# Minibinder designs against a bacterial YbjN domain-containing protein

Target, a bacterial YbjN domain-containing protein: MEASKKRFEELLGELELSWSSSDGEDGLALYNIVIDAENDLELTAVMYGSEPDEEGVDHEDEEFYVRLLAYVDELSVDTPLDQLSLLMKLNCELPNGAYCMNPVDNVIYATMNIPVSDLSVESLDWAMDFLLDCQSIFFYEYYGDEDGGGNGGAQA

Starting minibinder: RRRLSAFDRLEILRGFVEALERLEDPSDDENRRRWRLLNIFIANDLRYFGDDPALRAAFRRLKEERSKARFQEFIDALEGNPEFARLR

Backbone model:
């Protein structure tokens, strides 16, 4: 874990991004990444291991992953079916990543999971930019026609 | 943004702000959520429109005073930005 954290933090430094970290539950590493401090635009990241068991086994070749998350919305009180249907449609159209909902708090995120070994300055920058695009895509699609019919009625 | 023209984006923003004004209680959870979404969207657009001090200042004033007048000032500044005008 520590070598993977150092690699990830070095990449964030190369991108000239401010970040903070904290301990998550069960040994997860949590990051808050500042994209635009003046306008409160941030991403979160979770680092986790690939190993199925936690104790008693030496995992010298364990892979570590970074899950990037961008806040998208909260579950709609008024039109949850229209909202969730759009999310499912967009997921079919994405080249990578996914929209998802945390069922505990009903917060919707755009996410991407990347092995630390696959990260470079270029791939991390692309991944973060892609998730920020996911925020904009959903916002325009859902709030551009809140009756649920405008875009969804016409095949592209 | 690649799928939407400048006109479409402006119409969505105007409709979203009008909905915010109908929510008269600023402490309402829906008002707070919609403002958060508006902030995220505008912050994303500012990433694409380069170093435009007038646009940044207009957004700053909108965050300080959430009013229709300040929103219109932001829209006017956005329409004057060459990168935004190139969205077709």

All structures and outcomes here were computed by a prediction model, and real binding may differ.

## 1. R1S and I40R

With R1S and I40R adopted, the target was predicted to be held far more weakly than by the starting design, the initial reference. Binder R1 had only grazed target D133, whereas I40, in the second helix, had rested against target Y71 and Q135. The variant could not be placed reliably. A charge in that snug spot was a plausible cause, but the swaps were not separated.

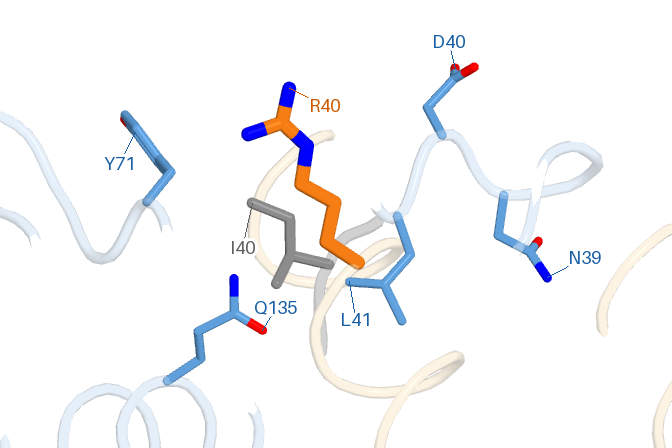
I40R near target L41, Y71 and Q135, with the old side chain gray, the new one orange and target residues blue. Dashes in these pictures mark polar contacts in a single prediction; the text goes by what most predictions agree on, which may be fewer bonds.

## 2. L23M

In the presence of L23M, predicted binding appeared essentially unaffected. Neither leucine nor methionine at this binder loop position made lasting contact with the target. The reference stayed.

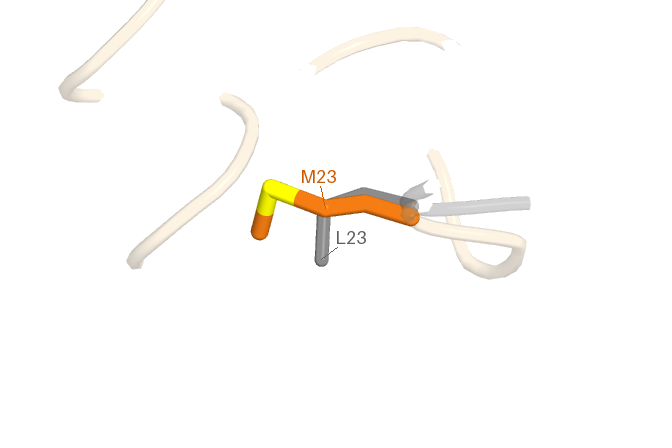
L23M, with no target residue near enough to draw.

## 3. R1K, R3H and R33Y

The combination of R1K, R3H and R33Y was predicted to be strongly destabilizing for binding. Binder R1 and R3 had merely brushed the target. R33, in the second helix, had formed a salt bridge with target D73, leaned on E74 and hydrogen-bonded to Y143. Tyrosine cannot supply that positive charge, which may explain why no dependable complex emerged. None of the swaps was kept.

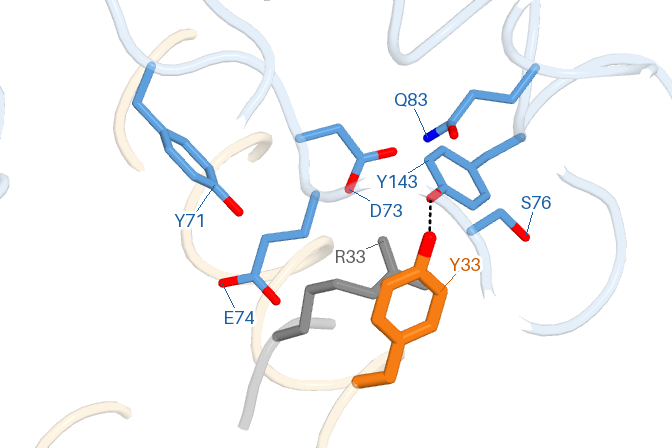
R33Y beside target D73, E74, S76 and Y143.

## 4. L37A

For the L37A variant, binding was expected to be stronger than the reference's. In the binder's second helix, L37 had touched target D73, F139 and Y143. Alanine retained the aromatic contacts and gave up the aspartate. The binder shifted, and its R9 lost contact with target Y140. The smaller side chain perhaps let the helix settle better without pressing a hydrophobic group against an acid. This design became the reference.

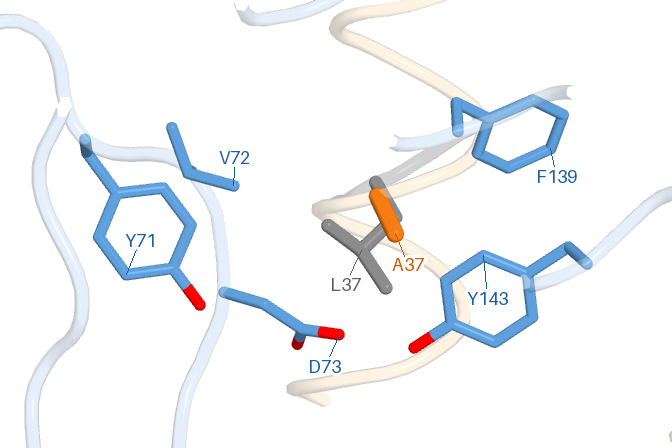
L37A near target D73, F139 and Y143.

## 5. F16S and R34Y

Versus the reference, the F16S and R34Y variant was predicted to be a much stronger binder. F16, in the binder's first helix, had lain against target F139 and Y143, while serine only skimmed F139. In the second helix, Y34 traded arginine's salt bridge with target E146 for contact with that same aromatic pair.

The binder shifted again, bringing its R3 into a salt bridge with target D129 and its L4 against S136. Tyrosine seemed to take over phenylalanine's role, although neither swap could be credited alone. Both were carried forward.

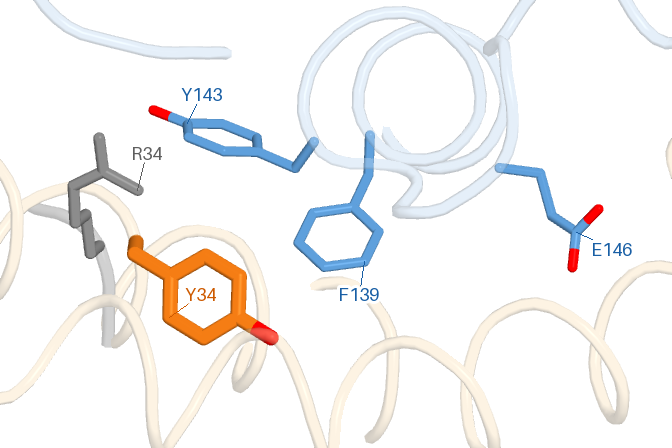
R34Y with target F139, Y143 and E146.

## 6. R33F and R60Q

Adopting R33F and R60Q was expected to loosen the hold on the target greatly. Binder R33 had paired with target D73 and hydrogen-bonded to S76 and Y143, while R60, in the third helix, had paired with target E38. Removing positive charge from both acidic sites probably explained why the binding position became uncertain. The reference was unchanged.

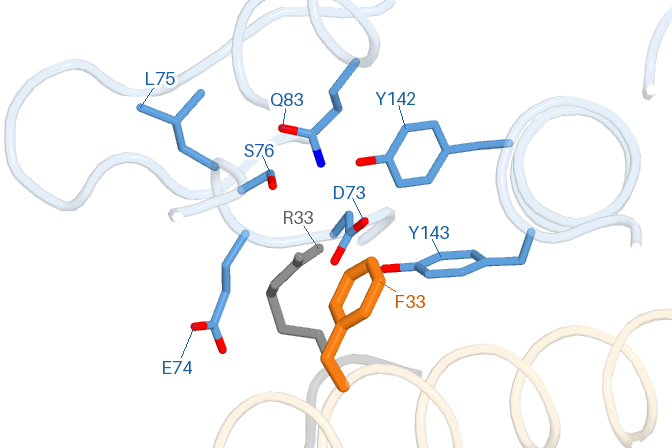
R33F, laid onto the earlier design's pose, near target D73, E74, S76 and Y143.

## 7. I40R

With I40R alone, modelled binding appeared sharply diminished. Arginine still met target Y71 and Q135 and added a hydrogen bond to the backbone of target D40. Elsewhere, binder N44 gained contacts, but R3 lost its salt bridge with target D129 and R9 its hydrogen bond to S136. The site apparently suited compact, nonpolar isoleucine better than a long, charged side chain. I40 stayed.

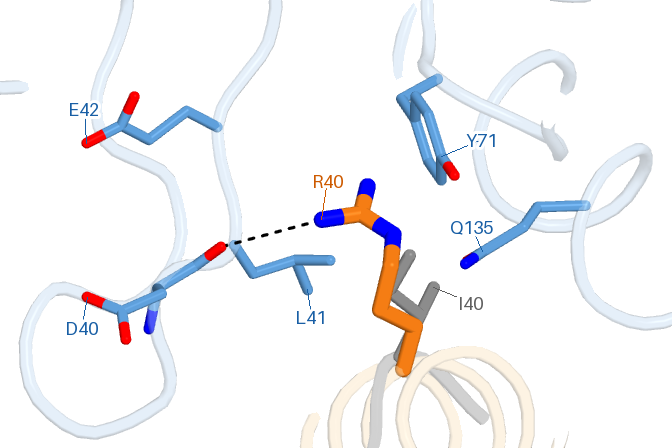
I40R near target D40, Y71 and Q135.

## 8. G15N and F59T

The predicted verdict on G15N with F59T was strongly destabilizing for binding. Position 15, in the binder's first helix, remained marginal, grazing target E146 instead of D145. In the third helix, F59 had rested on target N39, which threonine scarcely reached, and binder R56 also lost its packing against target E38. Losing the broad ring may have loosened this edge, though G15N could have contributed. Both swaps were dropped.

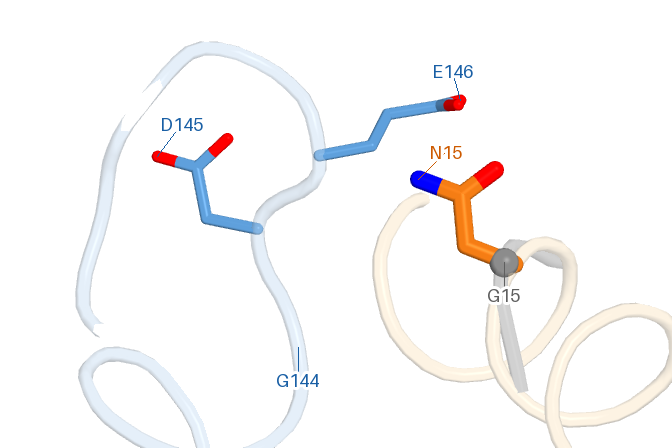
G15N beside target G144, D145 and E146.

## 9. D8E, Y34R and A37L

For the variant carrying D8E, Y34R and A37L, binding was expected to be far weaker than the reference's. Binder D8 had only light contact with target Y140, but Y34 and A37 had both sat against F139 and Y143. Reverting them while S16 remained left none of positions 16, 34 and 37 with a ring for that patch. This may be why no reliable arrangement was found. The reference stood.

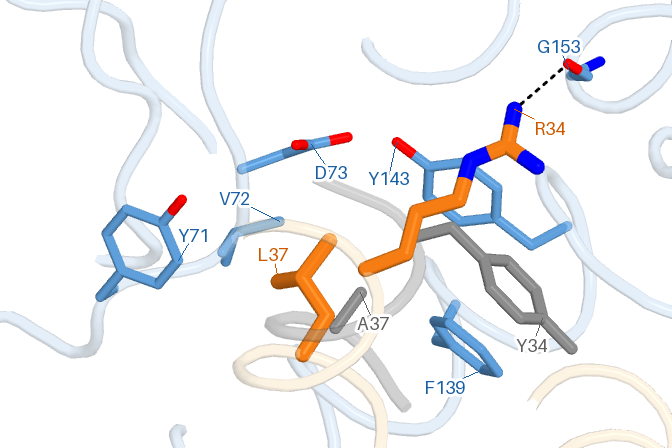
A37L and Y34R near target D73, F139 and Y143.

## 10. R1S, G15K and A77L

Against the reference, the R1S, G15K and A77L variant came out as the stronger binder in the prediction. S1 gave up arginine's faint contacts with target P95 and F130, and K15 grazed target G144. Position 77, in the binder's fourth helix, had no lasting target contact before or after. Binder E11 gained a hydrogen bond to target Y140, but the swapped residues' own contacts did not explain the improvement. This design became the reference.

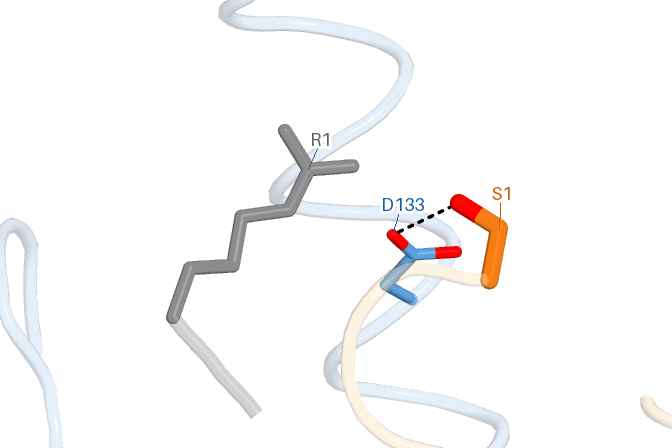
R1S near target D133, with the old binder laid onto the new pose.

## 11. S67T

With S67T adopted, the target was predicted to be held about equally tightly. This binder loop position did not engage the target as serine or as threonine, so the added methyl group had little to offer. S67 was retained.

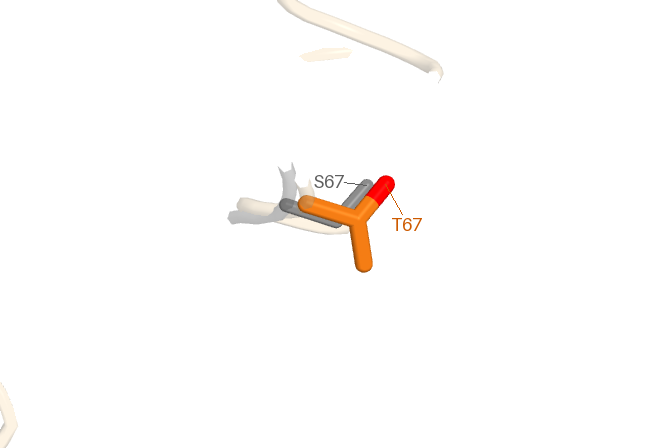
S67T, with no target residue within drawing range.

## 12. D8E, L23M and I40R

In the presence of D8E, L23M and I40R, computed binding appeared greatly diminished. E8 lay against target Y140 as aspartate had, and M23 stayed clear of the interface. R40 added target L41 to its contacts with Y71 and Q135, while binder R9 lost its hydrogen bond to S136 and I12 left G144. Given its earlier result alone, I40R was the likeliest cause. Nothing was carried forward.

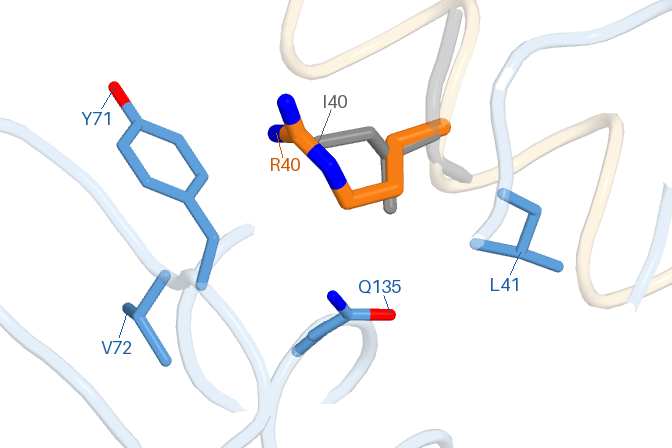
I40R among target L41, Y71 and Q135.

## 13. I40R and A85R

Together, I40R and A85R were predicted to destabilize binding, plainly but less severely than the preceding design. Position 85, in the binder's fifth helix, had no steady contact either way. R40 kept target Y71 and Q135, yet the links from binder R9 to S136 and I12 to G144 again disappeared. Arginine at 40 seemed to disturb how the first helix sat. The reference remained.

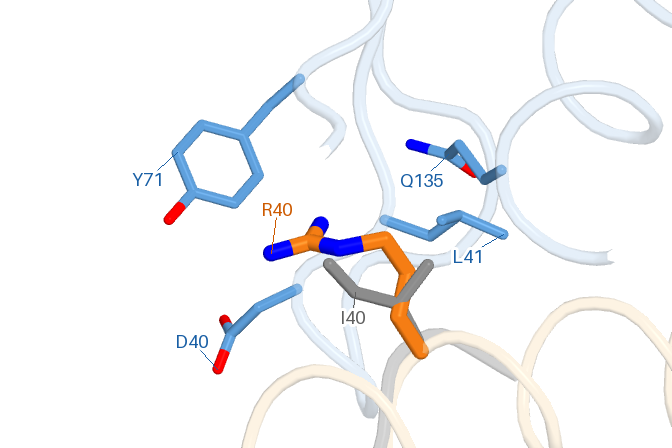
I40R beside target L41, Y71 and Q135.

## 14. R33Q and A43K

For the R33Q and A43K variant, binding was expected to fall far below the reference's. Glutamine can hydrogen-bond but cannot reproduce binder R33's salt bridge with target D73. Lysine put a long, charged side chain where binder A43 had nestled against hydrophobic target L41. Either might explain why the complex could not be modelled with confidence, and neither was kept.

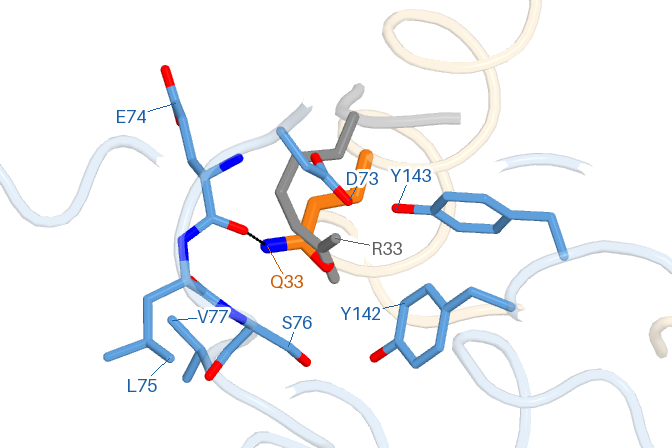
R33Q near target D73, E74, S76 and Y143.

## 15. R60Q

Versus the reference, the R60Q variant was probably the weaker binder, according to the prediction. Glutamine still touched target E38 and added a hydrogen bond to target N39, but the salt bridge was gone, as was binder E11's bond to target Y140. Charge pairing seemed more valuable than the new hydrogen bond. Because this decline was milder than in design 6, R33F probably contributed there. R60 stayed.

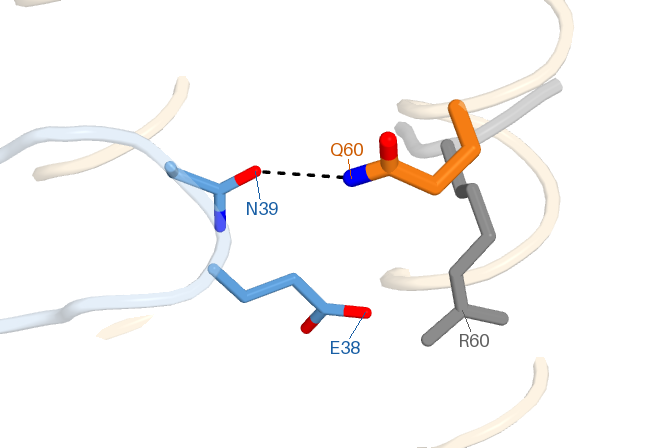
R60Q with target E38 and N39.

## What the predictions favored

Design 10 was the best overall, with much stronger predicted binding than the start. It carried R1S, G15K, F16S, R34Y, L37A and A77L.

Final minibinder: SRRLSAFDRLEILRKSVEALERLEDPSDDENRRYWRALNIFIANDLRYFGDDPALRAAFRRLKEERSKARFQEFIDLLEGNPEFARLR

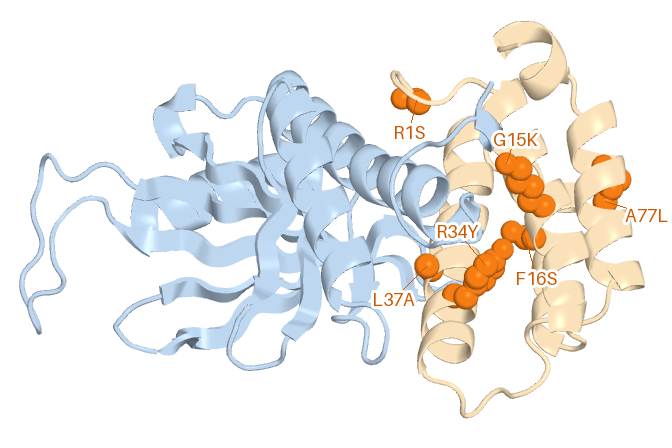
The final complex, with the target pale blue, the binder pale orange and side chains that differ from the start as orange spheres.

The predictions favored hydrophobic and aromatic coverage of target F139, Y140 and Y143, supplied by binder L4, I12, Y34, A37, L38 and F41. Small alanine was preferred over leucine at 37, and tyrosine at 34 succeeded in company with serine at 16. Position 40 favored nonpolar isoleucine against target Y71 and Q135.

Around this core, the target's acids were met by binder arginines: R33 at D73, R32 and R36 at E74, R47 at D129, and R56 and R60 at E38. Of these, only R60 was tested alone, although every design that replaced R33 lost a reliable binding position.

The predictions argued against arginine at 40 and against neutralizing 33 or 60. They also suggested caution with lysine at 43 or a smaller residue at 59, both tested only in combination. Conservative swaps at the non-contacting positions 23 and 67 made little predicted difference.